The target was an archaeal protein from the TACK group, annotated as a transcription regulator containing an AsnC/Lrp ligand-binding domain. The sequence used may cover just one domain. Its site combined an exposed strand near the C-terminus with a neighboring, partly hydrophobic helix face, bordered by basic side chains.

Target sequence: MDTIEVNPRKLGFEFDTFIGIDVRPERYINVLEKLKSLKEVISLYSSSGDHMALIRCWFRSSGELVNFVRKLRKVEGITRVCPAIVLERIK

Starting 92-residue minibinder: EKEILVLRIDEDANFELIQSNGKVSSKDIEKLANVMIRLAVVFEFSEEEVENMLRRFIKELGLPEKLLKEFLKMWREEKEEYEEEEEEEEEN

Backbone model:
Amino acid sequence: MDTIEVNPRKLGFEFDTFIGIDVRPERYINVLEKLKSLKEVISLYSSSGDHMALIRCWFRSSGELVNFVRKLRKVEGITRVCPAIVLERIK
Amino acid sequence: EKEILVLRIDEDANFELIQSNGKVSSKDIEKLANVMIRLAVVFEFSEEEVENMLRRFIKELGLPEKLLKEFLKMWREEKEEYEEEEEEEEEN
């Protein structure tokens, strides 16, 4: 059964990126609220026991991706940013 | 067949390139190289860390080794631009 799933490359988003984020415990909730507000974040997954978040972002260019990572590193409470860039082709 | 290329990189200069099945297009390689170089600047990798990362990228994707000098030049240019931007932003 087919699902309604958007392929980001068909919409002009060249970069499908998953970003792992570590957060100081006392800032965790504030950082999650900040991440929820960002338009670049299409999915947010949280692990409260480890004070971690995983976000999925689509970017149109490498510049957008890199600028977003730079902004994340400036958010108070974020201690580590680990992007994983995925390029996928369909047979 | 799906072709999947994943570049994972973190602030400690840990780097993983995962490639499944077949060859990756030259367009995708160029996109990843550009992202990799720009992130290395943002994460403030040392020149040694950048060179090691680029050598591994070139080797794993079967690219000509002469590209190392070109990639290092791109990184140096991006680093200079980034440092100018950071100084302007922090003067407030």

Initially, the binder's first strand paired with target residues Pro83 to Arg89, its first helix covered target Leu65, Val66 and Val69, and its third helix offered glutamates to target Arg70 and Lys74. All structures were predictions, and the binding outcomes were computed from them rather than measured.

## Variant 1: Ile9

Lysine in place of binder Ile9 was predicted to be strongly deleterious. Isoleucine had made a backbone hydrogen bond to target Pro83, whereas lysine only grazed that residue and Cys82. Farther along the strand, binder Leu5 lost its backbone bond to target Leu87, suggesting that a long, charged side chain here unsettled the wider pairing.

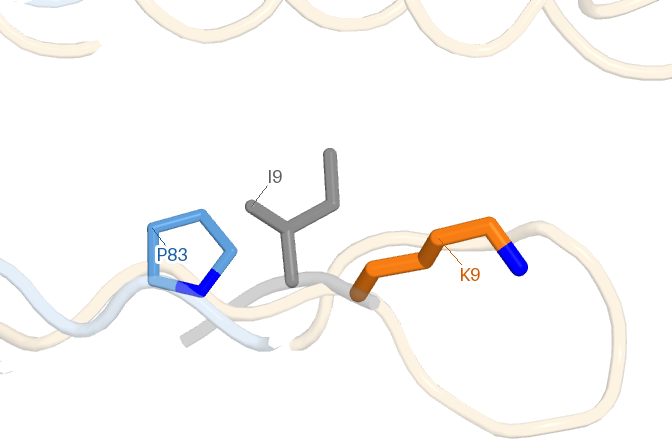
Lysine in place of binder Ile9 near target Pro83, with the old side chain gray, the new one orange and the target blue. Only one of the repeated predictions is pictured each time, with dashes for its possible hydrogen bonds; the description keeps to bonds found in a majority of the models.

## Variant 2: Glu1

Aspartate in place of binder Glu1 was predicted to be neutral. Both acids only skimmed the target's tail around Ile90, so shortening this terminal side chain probably had little to disturb.

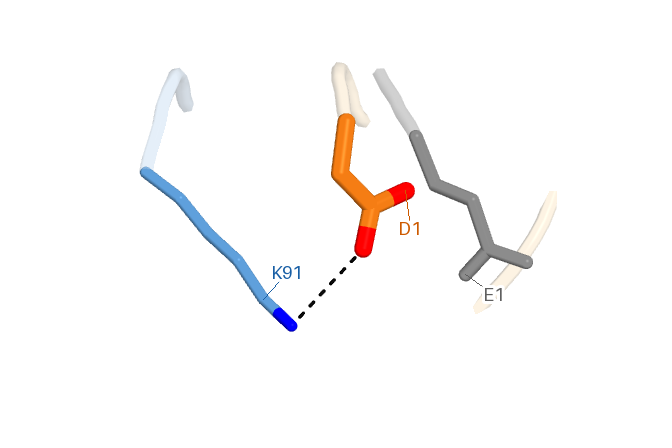
Aspartate in place of binder Glu1, with target Lys91.

## Variant 3: Arg8

Isoleucine in place of binder Arg8 gave a predicted gain and was carried forward. Both side chains rested against target Ala84, but isoleucine is hydrophobic and favors strands, which may have suited the position better. Binder Ile9, Arg38 and Val42 gained packing against target Pro83, Ser62 and Val66, respectively, while binder Asp10 and Glu11 lost some.

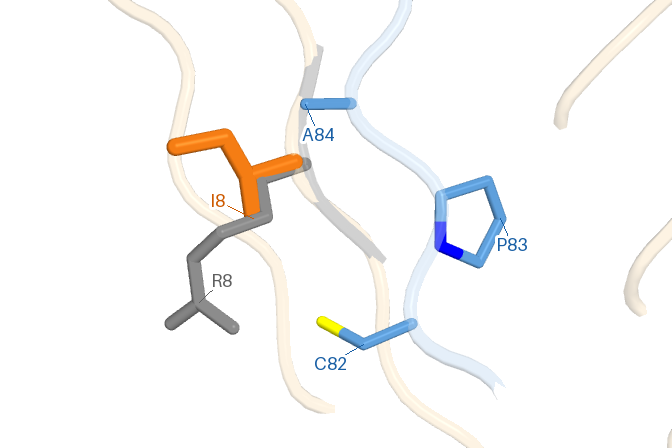
Isoleucine in place of binder Arg8, beside target Cys82, Pro83 and Ala84.

## Variant 4: Glu3

With tyrosine in place of binder Glu3, predicted binding was stronger, making this the best design so far. This strand position kept its backbone hydrogen bond and packing with target Arg89 but gave up a salt bridge to it. An aromatic ring can lie favorably along arginine, which may have outweighed the lost charge pair.

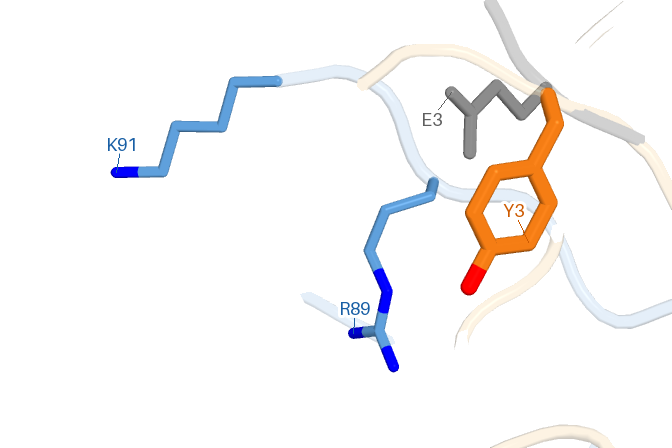
Tyrosine in place of binder Glu3, with target Arg89 and Lys91.

## Variant 5: Leu32 and Arg38

Alanine in place of binder Leu32, together with glycine in place of Arg38, was predicted to be beneficial, and both were kept. In the first helix, leucine had leaned on target Ile85 and Leu87, and arginine on target Val66; their replacements hardly reached the target. Meanwhile, binder Tyr3, Leu5 and Glu11 gained packing against target Glu88, Leu87 and Arg73, although binder Glu1 and Asn34 lost hydrogen bonds. Less bulk may have let the strand settle better, but neither substitution was tested alone.

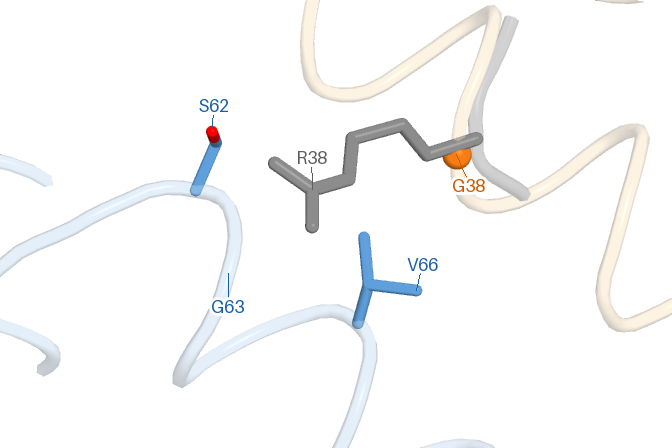
Glycine in place of binder Arg38, near target Ser62, Gly63 and Val66.

## Variant 6: Lys31

Leucine in place of binder Lys31 left predicted binding about the same. This helix position still lay against target Glu14, Phe15 and Leu87, but shed a salt bridge to Glu14 and an unfavorable approach to target Arg9. Binder Lys27 took over both charge interactions, possibly explaining the even result.

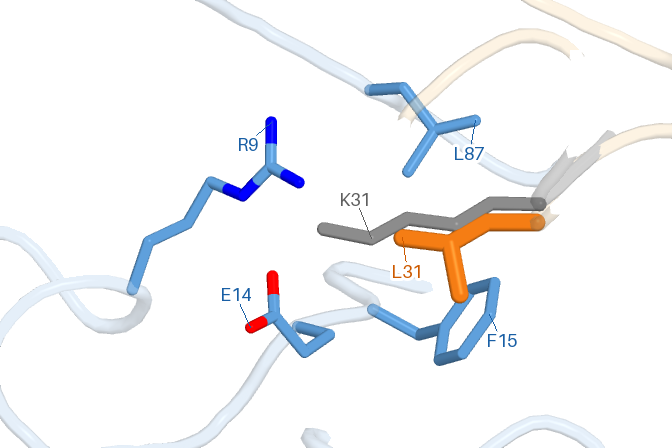
Leucine in place of binder Lys31, among target Arg9, Glu14, Phe15 and Leu87.

## Variant 7: Lys2 and Val6

Asparagine in place of binder Lys2 and isoleucine in place of Val6 were predicted to be neutral together. Asparagine kept the loop's contact with target Ile90 and added a hydrogen bond to the backbone of target Lys91. In the strand, isoleucine met target Val86 more loosely than valine had.

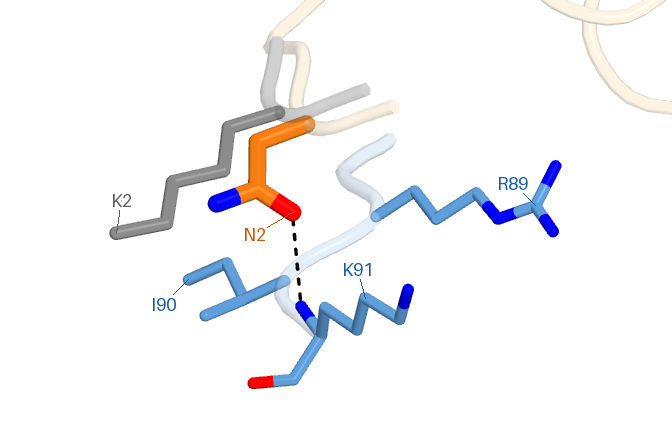
Asparagine in place of binder Lys2, with target Arg89, Ile90 and Lys91.

## Variant 8: Glu89

Aspartate in place of binder Glu89 brought no clear predicted change. The shorter acid lost the salt bridges to target Arg70 and Lys74. Binder Glu85 and Glu86, also in the third helix, already paired with that basic patch and probably made Glu89 dispensable.

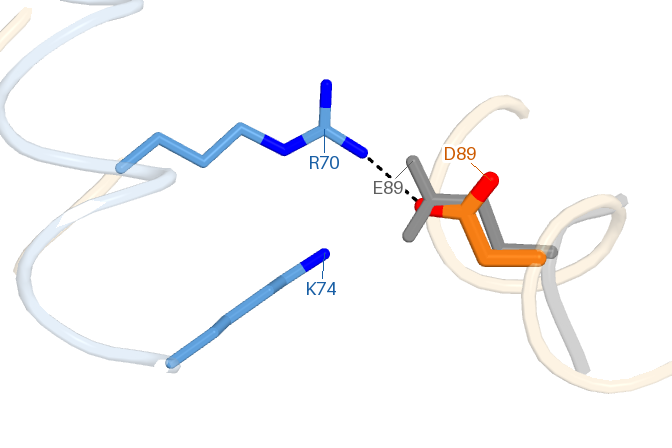
Aspartate in place of binder Glu89, with target Arg70 and Lys74.

## Variant 9: Asp28

Asparagine in place of binder Asp28 produced a predicted loss. The similarly sized amide still touched target Leu87 but could not keep the salt bridge to target Arg9, and binder Lys2 also slipped off target Ile90. The negative charge therefore seemed to matter at this first-helix position.

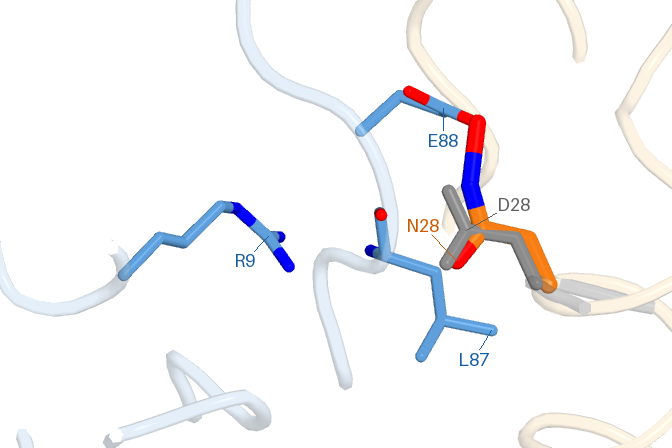
Asparagine in place of binder Asp28, near target Arg9, Leu87 and Glu88.

## Variant 10: Val6 and Arg56

With isoleucine in place of binder Val6 and glutamate in place of Arg56, predicted binding held level. Isoleucine sat against target Val86 much as valine had. Position 56, in the binder's second helix, made no lasting target contact with either charge.

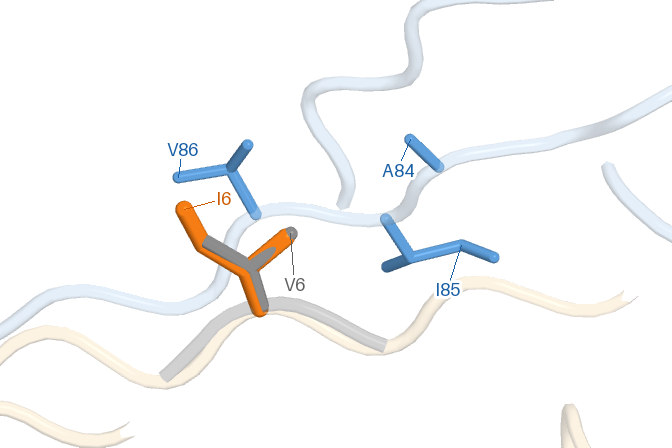
Isoleucine in place of binder Val6, beside target Ala84, Ile85 and Val86.

## Variant 11: Lys2 and Lys31

Combining asparagine in place of binder Lys2 with leucine in place of Lys31 was predicted to be neutral. Asparagine traded packing against target Ile90 for a hydrogen bond to the backbone of target Lys91. Leucine preserved the packing at position 31, and binder Lys27 again inherited the salt bridge to target Glu14, so the exchanges apparently balanced.

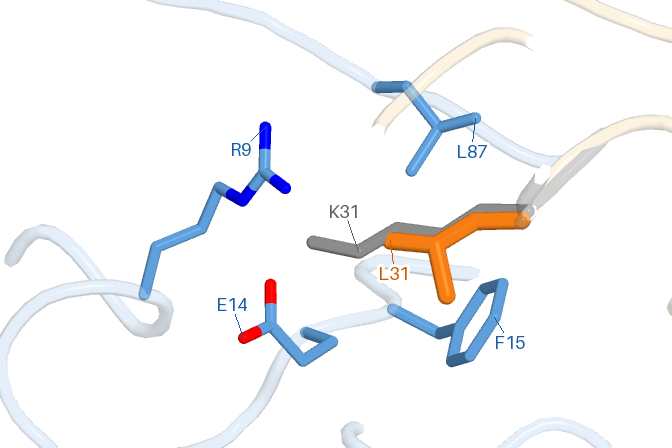
Leucine in place of binder Lys31, with target Arg9, Glu14, Phe15 and Leu87.

## Variant 12: Tyr3 and Ile4

Serine in place of binder Tyr3, with histidine in place of Ile4, made predicted binding weaker. Histidine engaged target Glu88 more closely than isoleucine had, but serine lost tyrosine's packing and its backbone bond to target Arg89. Binder Asp28 also lost its salt bridge to target Arg9. This end of the strand may have frayed, though the effects of the two substitutions could not be separated.

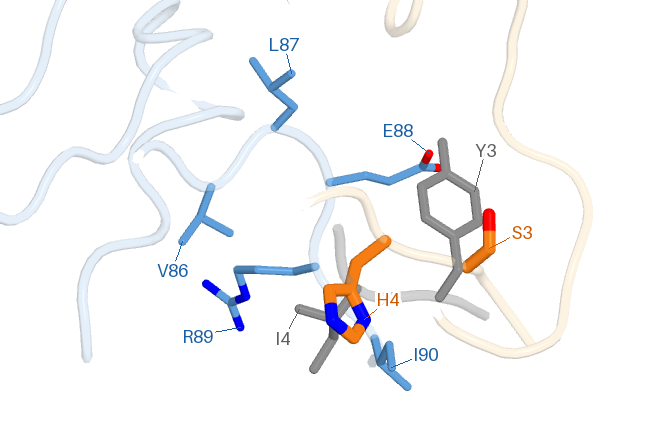
Serine and histidine in place of binder Tyr3 and Ile4, along target Val86 to Ile90.

## Variant 13: Lys2

On its own, asparagine in place of binder Lys2 gave neither a predicted gain nor a loss. It retained contact with target Ile90 and bonded to the backbone of target Lys91. A hydrogen bond so near the chain ends may be worth little when water competes for it.

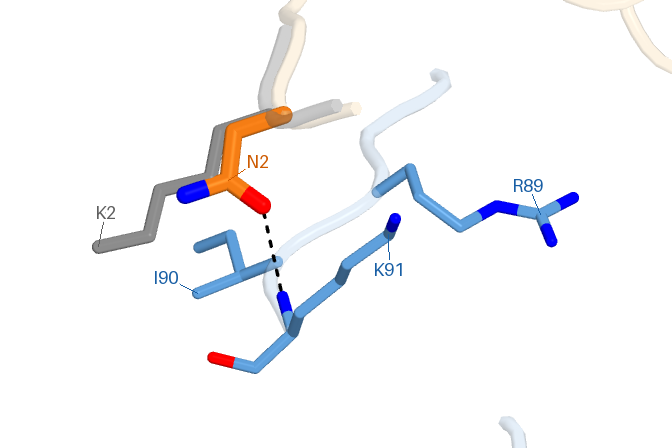
Asparagine in place of binder Lys2, near target Arg89, Ile90 and Lys91.

## Variant 14: Ile9

Valine in place of binder Ile9 was predicted to be neutral. The backbone bond to target Pro83 survived, although binder Glu11 and Leu39 lost some packing. Set beside the earlier lysine result, this suggested that a hydrophobic, beta-branched residue supported the pairing, with some latitude in size.

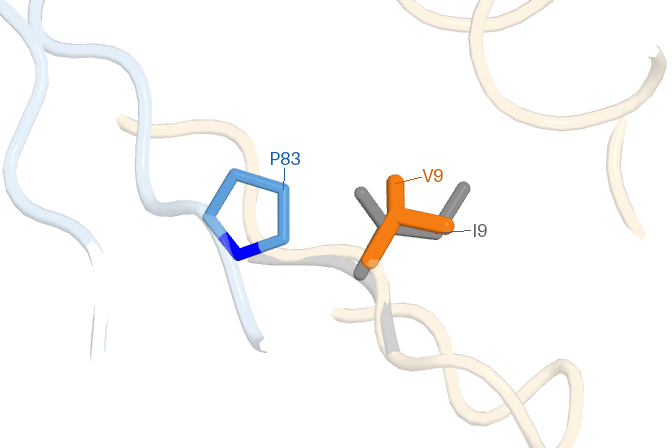
Valine in place of binder Ile9, beside target Pro83.

## Variant 15: Asn34

Histidine in place of binder Asn34 made little difference to predicted binding. Asparagine's hydrogen bond to target Ser62 had already disappeared in variant 5, and both residues merely brushed that serine.

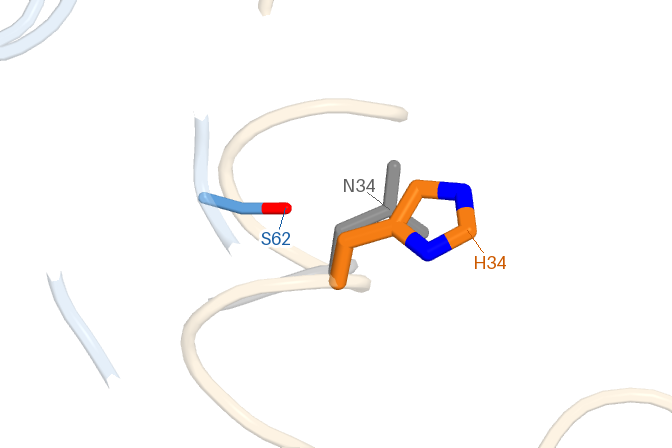
Histidine in place of binder Asn34, with target Ser62.

## Variant 16: Ile8

With valine in place of binder Ile8, predicted binding was essentially unchanged. Valine kept the contact with target Ala84 and shares isoleucine's preference for strands, so the extra carbon appeared unnecessary.

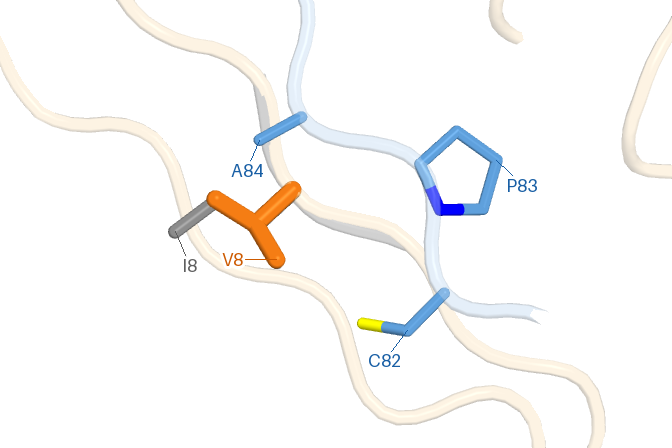
Valine in place of binder Ile8, near target Cys82, Pro83 and Ala84.

## Variant 17: Glu1 and Leu39

Tryptophan in place of binder Glu1 and glutamate in place of Leu39 caused a large predicted loss, and the binder could no longer be placed reliably. Glu1 had been peripheral, whereas Leu39 had nestled among target Leu65, Val66, Val69 and Pro83. Putting a charge into that hydrophobic patch was the likelier cause, but this variant did not isolate it.

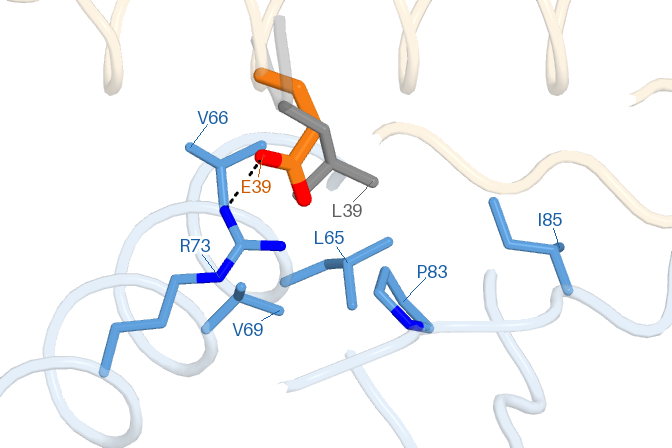
Glutamate in place of binder Leu39, with target Leu65, Val66, Val69, Arg73, Pro83 and Ile85.

## Variant 18: Glu89

Alanine in place of binder Glu89 was predicted to be neutral. As with aspartate, the salt bridges to target Arg70 and Lys74 vanished at no evident cost, supporting the idea that they were redundant.

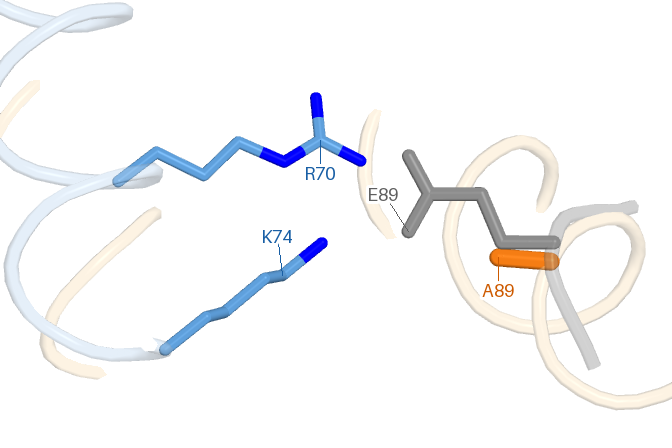
Alanine in place of binder Glu89, with target Arg70 and Lys74.

## Variant 19: Leu5 and Phe43

With phenylalanine in place of binder Leu5 and glutamate in place of Phe43, predicted binding was much weaker. Position 5 kept its backbone bond and packing with target Leu87. Glutamate formed a salt bridge to target Arg73 but abandoned the ring's contacts with target Val69 and Pro83, and binder Tyr3 lost its backbone bond to target Arg89. Uncovering the hydrophobic patch plausibly hurt, although the bulkier residue at position 5 may have contributed.

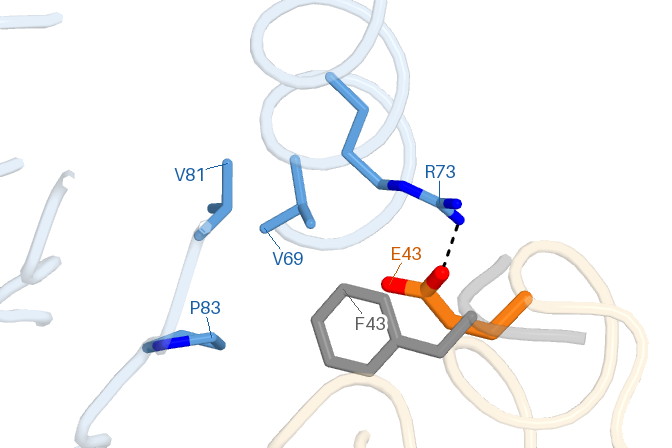
Glutamate in place of binder Phe43, near target Val69, Arg73, Val81 and Pro83.

## The resulting design and what the predictions favored

The overall best was variant 5, with predicted binding far stronger than at the start and a confidently modelled interface. It carried tyrosine in place of Glu3, isoleucine in place of Arg8, alanine in place of Leu32 and glycine in place of Arg38.

Final sequence: EKYILVLIIDEDANFELIQSNGKVSSKDIEKAANVMIGLAVVFEFSEEEVENMLRRFIKELGLPEKLLKEFLKMWREEKEEYEEEEEEEEEN

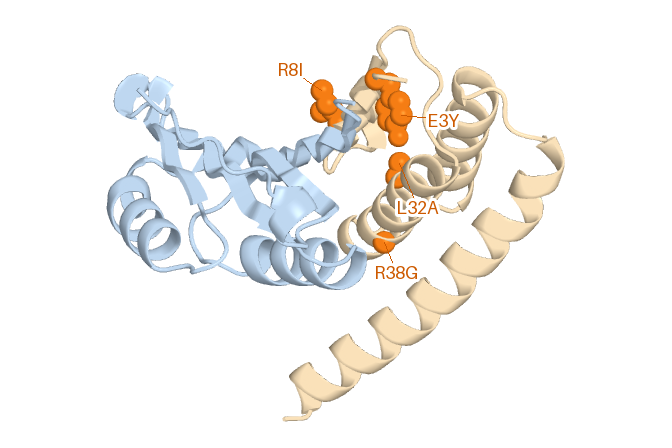
The whole final complex, with the target pale blue, the binder pale orange and side chains that differ from the start as orange spheres.

The predictions favored a binder strand paired through positions 3, 5, 7 and 9 with target Arg89, Leu87, Ile85 and Pro83. Tyrosine suited binder position 3, and isoleucine or valine suited 8 and 9. Alongside it, hydrophobic binder Val35, Leu39 and Phe43 covered the target's nonpolar patch, while small residues at 32 and 38 were favored as a pair.

Around that core, binder acids met target bases. The evidence was clearest for binder Asp28 against target Arg9. Binder Asp10, Glu11, Asp12, Glu85 and Glu86 also formed modelled salt bridges but were never varied, while positions 1, 2, 6, 31, 34, 56 and 89 tolerated some change. The predictions argued against removing the charge at binder position 28, putting lysine at 9 and, on the evidence of paired substitutions, shrinking Tyr3 or introducing acids at 39 and 43.